# A minibinder against the UPF0102 protein DB30_00396

The target is DB30_00396, a UPF0102 protein from Myxococcota, or possibly one domain of it.

Target sequence: MSKHDTRKRGRAGEDQAAALLLERGLEILDRNVTCAGAELDLIARDGETIVFVEVRSRADDLRGHPLETIDARKRSRLRRGATGWLVQRDLWERVPVRFDVVTLVGEHIQWLQDAF

Starting binder, 93 residues: MRRRRTREEIEEMREFLEYLLEQLEEGNLDIELYRKYVRSVIGRLSPEHRREAEAQFERVEADGGENAEPIRELLRLLMRFLDEDAEEEERRR

The two are predicted to dock like this:
């Protein structure tokens, strides 16, 4: 397998995250959408809960604690985007909501549920 | 039957309204998102504030619904009503 093929598969980290969610029984609702000025990576349904998933794919950031260092401005933007997505679908404050982080380190996947 | 709002929920609503106001000032307001969000916020106001906000929203829509000054006034009104409703809930505790 060439280095270019490996890099293309590494750039498909969101595909790996989506596959993990599907394997665990979640339904993928949307991907790579921009709403209310924020980019949302993956949006899934876990039963009645709508799950907004931020995907991170850089190994160097995981040498320490797997919890994130998504700063407060980024979290605020993600919450705003999530609200916009929910409002457009008449779901805002009508369904449980959760924010997860999936981090990809080479071949390893770490899924932190309810990260923020 | 309306549930009590947490301070965090009130702040999130205010911040979204401020985002809409910023988009309006930049000429980038998503009109459909604004309409849907405003209707949701109006539905969560106290009955007296809701009636007044509904009337103002209807006046904005009757005037075409896309003019900046009436929209600005409505967004500021909603932010004020959220603050007043939150203060009233705190006084009852």
């Amino acid at each position: 397998m060439s280095k270019h093929d490996t890099r293309k598969r590494g750039r498909a980290g969101e595909d790996q995250a989506a596959a993990l969610l599907l394997e665990r029984g979640l339904e993928i609702l949307d991907r790579n959408v921009t709403c209310a000025g924020a980019e949302l990576d993956l949006i899934a349904r876990d039963g009645e809960t709508i799950v907004f998933v931020e995907v991170r794919s850089r190994a160097d950031d995981l040498r320490g604690h797997p919890l994130e260092t998504i700063d407060a401005r980024k979290r605020s933007r993600l919450r705003r985007g999530a609200t916009g997505w929910l409002v457009q679908r008449d779901l805002w404050e009508r369904v449980p909501v959760r924010f997860d982080v999936v981090t990809l380190v080479g071949e390893h996947i770490q899924w932190l549920q309810d990260a923020f | 039957m309306r549930r009590r709002r947490t301070r965090e929920e009130i702040e999130e609503m205010r911040e979204f309204l401020e985002y809409l106001l910023e988009q309006l000032e930049e000429g980038n307001l998503d009109i459909e998102l604004y309409r849907k969000y405003v209707r949701s916020v109006i539905g969560r106001l106290s009955p007296e504030h809701r009636r007044e906000a509904e009337a103002q929203f209807e006046r904005v829509e009757a005037d075409g619904g896309e003019n900046a000054e009436p929209i600005r006034e409505l967004l500021r009104l909603l932010m004020r009503f959220l603050d007043e409703d939150a203060e009233e809930e705190e006084r009852r505790r």

The target's site combines a helical face (S76, R79, R80, T83, G84, V87, Q88) with loop residues A36, G37, W92 and E93. The binder meets it with helices 1 and 2. All structures and binding outcomes here come from computation, and none has been measured. Each step makes replacements in the template, the best design up to that point.

## Binder position 19 and the target's A36 loop

The first step is Y19F+Y37I+R44P. Binder Y19 rests on target A36 and R80 and hydrogen-bonds to the G37 backbone, Y37 lies against target T83, V87 and W92, and R44 forms a salt bridge with target E93. The variant is predicted to lose affinity and is dropped. F19 lacks the hydrogen bond, I37 reaches only V87, and P44 hardly meets E93. The reduced contact may explain the loss, but no single replacement can be blamed.

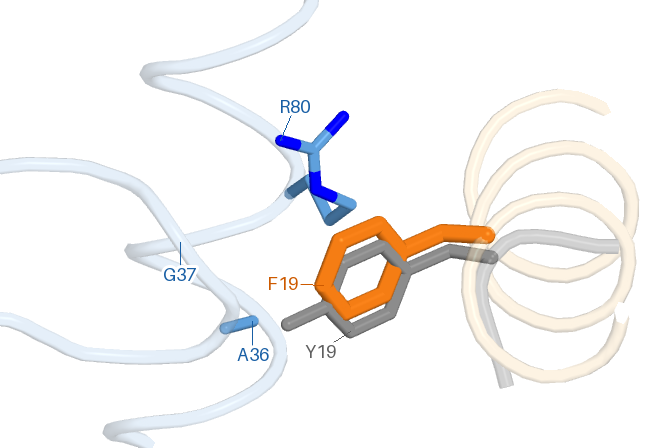
Y19F beside target A36, G37 and R80, with the old side chain gray, the new one orange and target residues blue. The close-ups each come from a single predicted structure, whose polar contacts are dashed; the text follows the consensus of the predictions, so the two can differ.

E8Q+Y19W changes the same tyrosine along with E8, which has no lasting hold on the target. Predicted affinity turns out higher, and this becomes the template. Q8 grazes target R79, W19 stays on A36 and R80 without the hydrogen bond, and binder E15 gains one to target S76. The larger ring plausibly covers the alanine and the arginine's long stem better, though the two replacements share the credit.

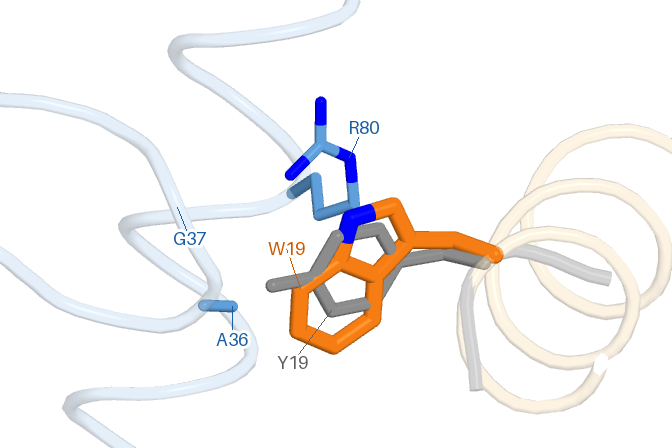
Y19W with target A36, G37 and R80.

## The edges of the site

V41L replaces a valine that only brushes target W92. The replacement helps modelled binding and is carried forward. L41 also just brushes W92, and the E15 hydrogen bond to target S76 disappears, so the contacts do not explain the gain. Leucine's greater preference for helices may contribute.

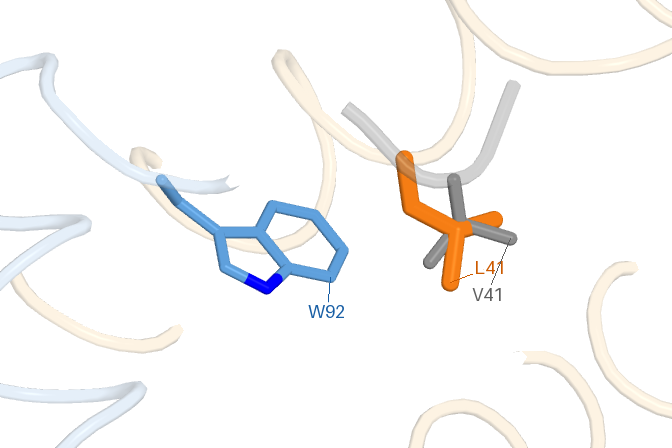
V41L near target W92.

E15D shortens a glutamate that now only skims target S76. Predicted affinity is essentially unchanged, and the template stays. D15 skims S76 too, suggesting that little depends on this contact.

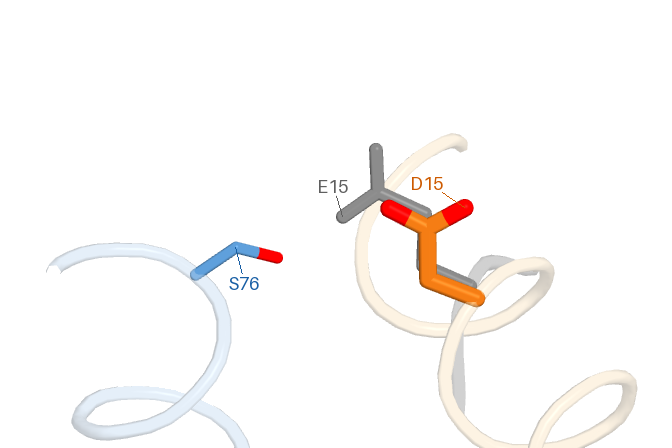
E15D near target S76.

E12D+E15D+R44F adds two replacements to that one. Binder E12 forms a salt bridge with target R79, while R44 lies against target W92 and pairs with E93. The combination is predicted to strengthen the interaction, and all three enter the template. D12 keeps its bridge, F44 contacts W92 and E93, and binder R3 takes up the pairing with E93. An aromatic ring should suit the neighboring tryptophan, but R44F cannot be separated from E12D here.

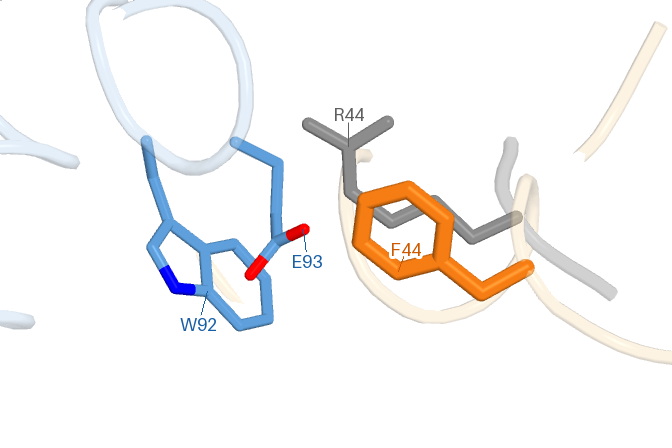
R44F with target W92 and E93.

## The binder surface facing target W92

Y37F+S40R alters the tyrosine spanning target T83, V87 and W92, and a serine resting on W92. The variant keeps its predicted affinity and is not adopted. F37 preserves the tyrosine's contacts. R40 hydrogen-bonds to the backbone of target W92 and E93 but also lies against target R94, another positive residue.

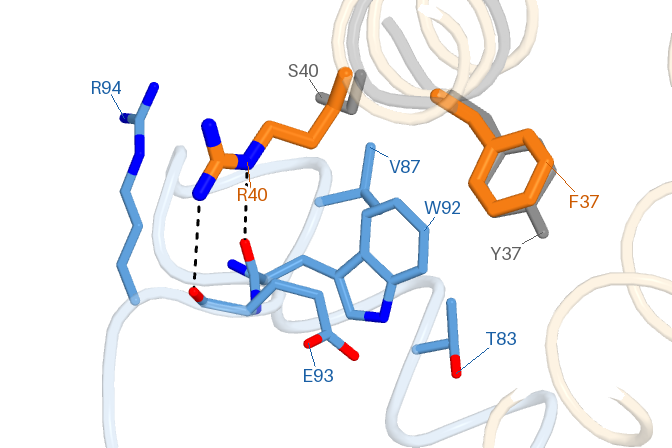
Y37F+S40R with target T83, V87, W92, E93 and R94.

S40R alone isolates the serine on target W92. Computed affinity turns out about the same, so S40 stays. The arginine makes the same backbone bonds, and repulsion from target R94 may cancel their benefit.

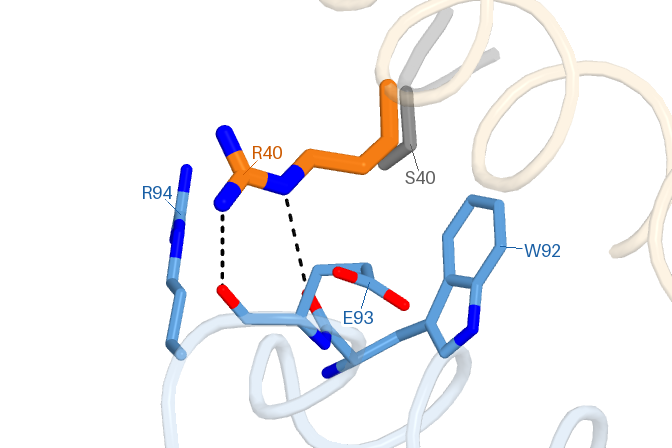
S40R with target W92, E93 and R94.

S40R+A55G also replaces a helix 3 alanine that makes no regular contact with the target. The pair neither helps nor hurts modelled binding and is set aside. R40 behaves as before, and G55 remains outside the interface.

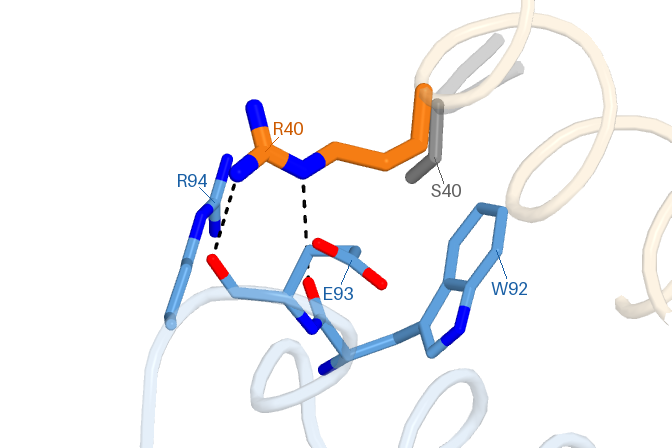
S40R, from the A55G combination, with target W92, E93 and R94.

E11A+S40R couples the serine replacement with one at a helix 1 glutamate that does not engage the target. Expected affinity is again level, and the template holds. A11 adds no contact, and R40 still sits by target R94.

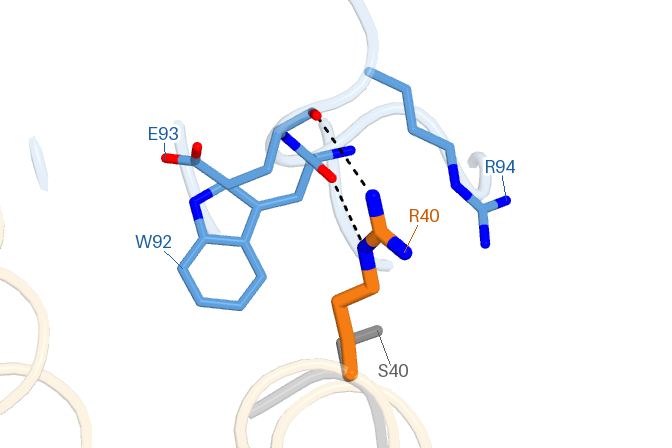
S40R, from the E11A combination, with target W92, E93 and R94.

M13F+L41V changes a methionine nestled against target W92 and the leucine that brushes it. The pair is predicted to weaken the interaction and is discarded. Neither new residue holds on to W92, and binder L33 and Y37 lose touch with target A36 and V87, respectively. A rigid ring may fit less well than flexible methionine, but restoring V41 also undoes an earlier gain and could account for the decline.

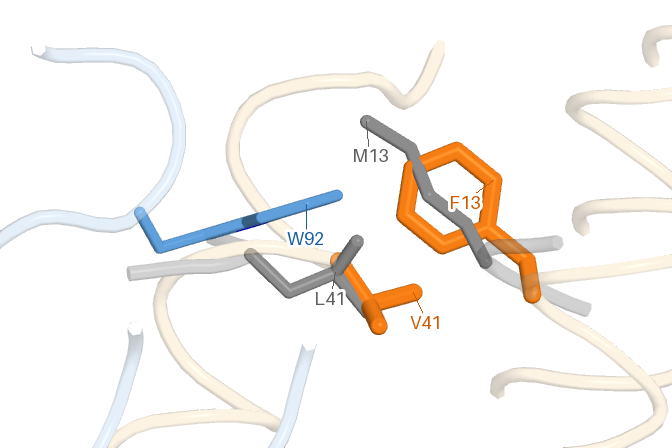
M13F+L41V around target W92.

Y37F alone removes the hydroxyl from the ring lying across target T83, V87 and W92. The variant retains its computed affinity, and Y37 stays. The contacts all persist, so the hydroxyl appears dispensable.

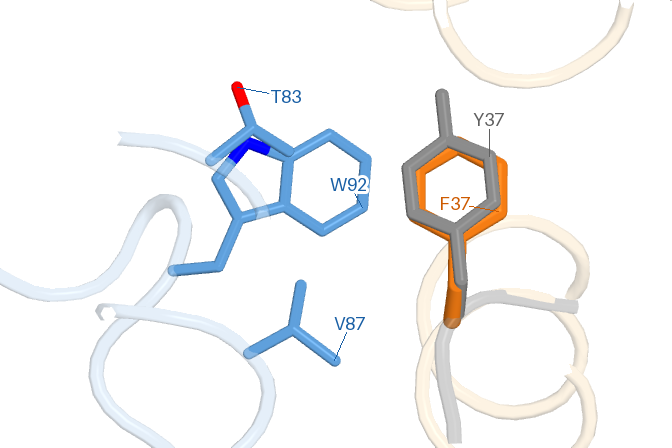
Y37F with target T83, V87 and W92.

## The binder's N-terminal end

R2L replaces a loop arginine with no consistent target partner. Predicted affinity comes out unchanged, leaving the template as it is. L2 finds no partner either, so its hydrophobic side chain presumably has nothing to offer the interface.

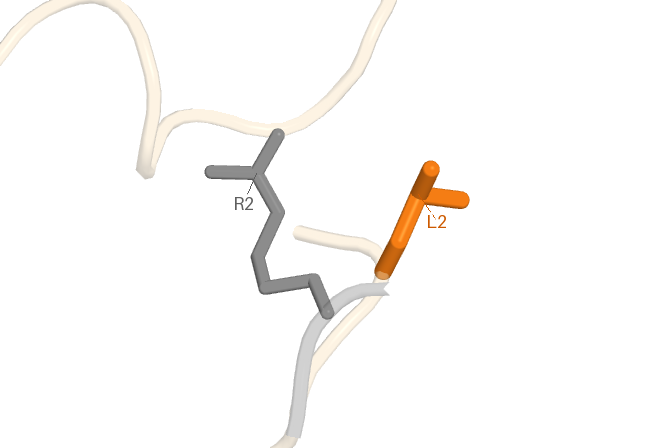
R2L, with the old binder superimposed on the new pose and no target residue near enough to draw.

R7P changes a helix 1 arginine that is also clear of the target. It makes no real difference to modelled binding and is not kept. P7 adds no contact, and proline is often tolerated near the start of a helix.

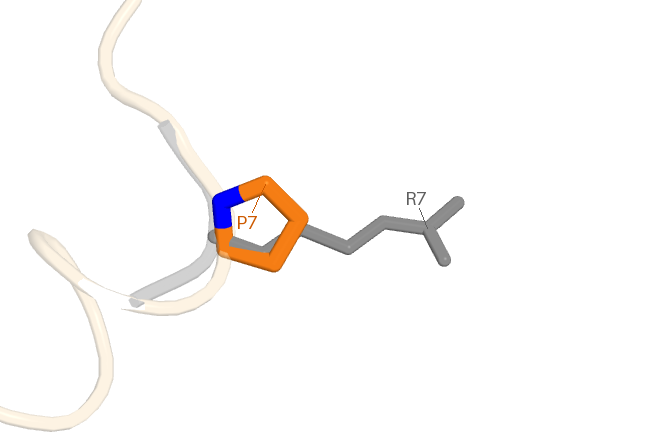
R7P, with no target residue near enough to draw.

## Helix 2 and its neighbors

S40R+L45F+R51A revisits the serine on target W92, along with a loop leucine and a helix 3 arginine that both lie off the interface. Predicted affinity is about the same, and the template remains. F45 and A51 gain no target contacts, while R40 repeats its backbone bonds beside target R94.

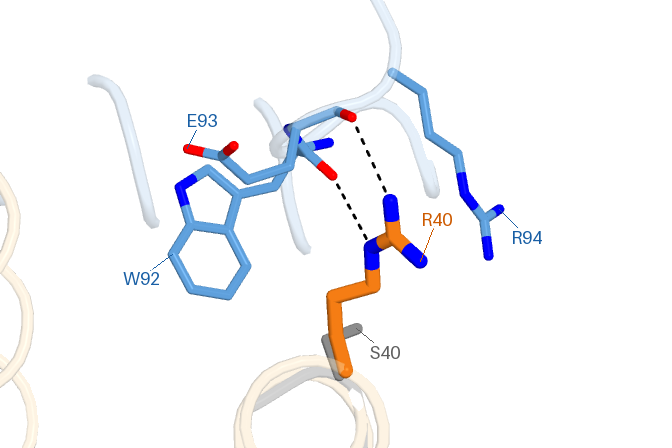
S40R, from the L45F+R51A combination, with target W92, E93 and R94.

E9K+Y37G reverses a negative charge close to target E93 and removes the ring covering target T83, V87 and W92. The pair is predicted to leave the interaction much as it was and is not adopted. K9 forms a salt bridge with E93, while binder R3 loses its own, and G37 of the binder scarcely reaches V87. The better charge match may offset the missing ring, though neither replacement is tried alone.

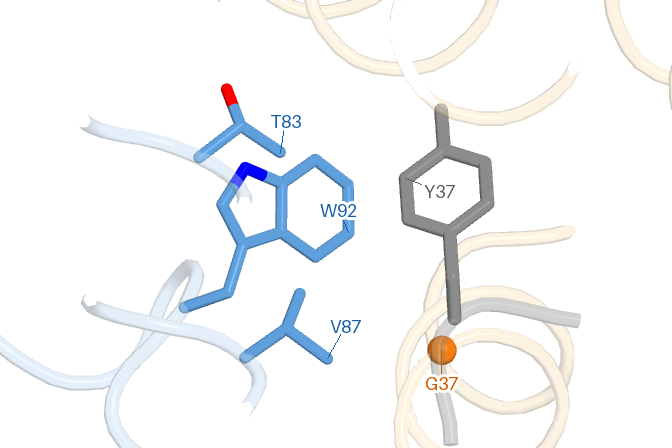
Y37G with target T83, V87 and W92.

I42P replaces a helix 2 isoleucine that does not engage the target. The variant holds its modelled affinity, and I42 stays. P42 makes no contact, but binder K36 gains a salt bridge to target D90 as R3 loses its bridge to E93. Any helical strain does not show in the outcome.

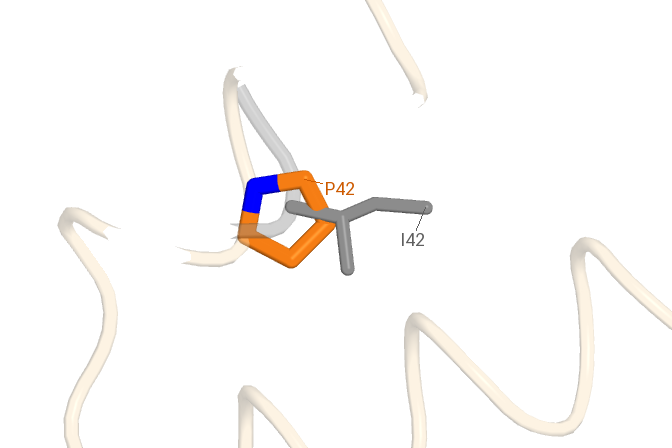
I42P, with no target residue near enough to draw.

## Between helices 1 and 2

F16M+L33R+L41E changes three hydrophobic residues. Binder F16 covers target A36, R80, T83 and G84, L33 touches target A36, V87 and Q88, and L41 brushes target W92. Predicted affinity turns out far lower, and the variant is dropped. M16 no longer reaches G84, R33 only grazes V87 and Q88, and E41 remains marginal at W92. Binder M13 also loses W92, and K36 loses its hydrogen bond to the target Q88 backbone. Bringing charges to a largely nonpolar surface while removing its central ring probably disrupts the fit, although the individual costs are unknown.

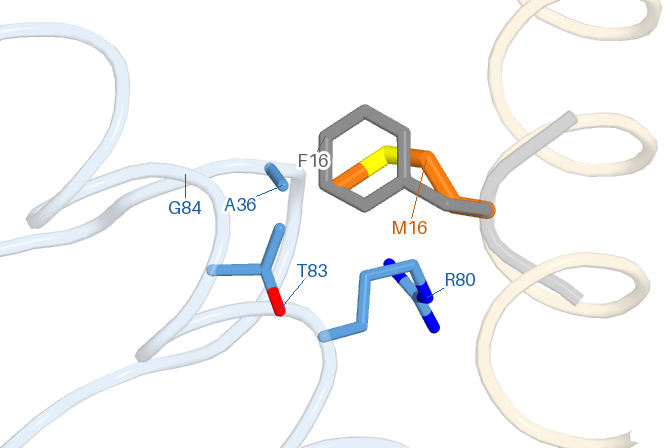
F16M with target A36, R80, T83 and G84.

## What the target wants

The best design carries E8Q+E12D+E15D+Y19W+V41L+R44F. It is predicted to bind far better than the starting design, and its interface is modelled with confidence.

Final sequence: MRRRRTRQEIEDMRDFLEWLLEQLEEGNLDIELYRKYVRSLIGFLSPEHRREAEAQFERVEADGGENAEPIRELLRLLMRFLDEDAEEEERRR

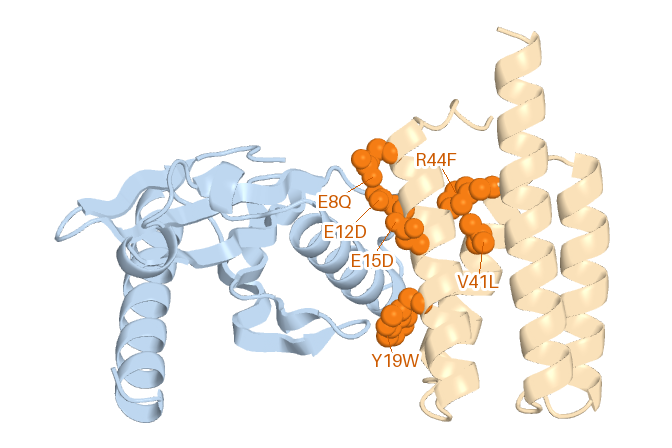
The final complex, with the target pale blue, the binder pale orange and side chains that differ from the start as orange spheres.

The predictions favor a hydrophobic center, with binder F16 and W19 over target A36 and R80, and L33 against target A36, V87 and Q88. Around target W92 they favor binder M13, F44 and leucine at 41, the only replacement that improves predicted binding by itself. Tyrosine and phenylalanine serve equally at 37, and a small serine suffices at 40.

At the rim, the favored design places an acid at binder position 12 against target R79, arginines at 3 and 5 against target E93, and K36 on the target Q88 backbone. Arginine at 40 and the tested changes away from the interface bring no predicted benefit. Above all, the predictions argue against combinations that thin the hydrophobic center or put charges into it.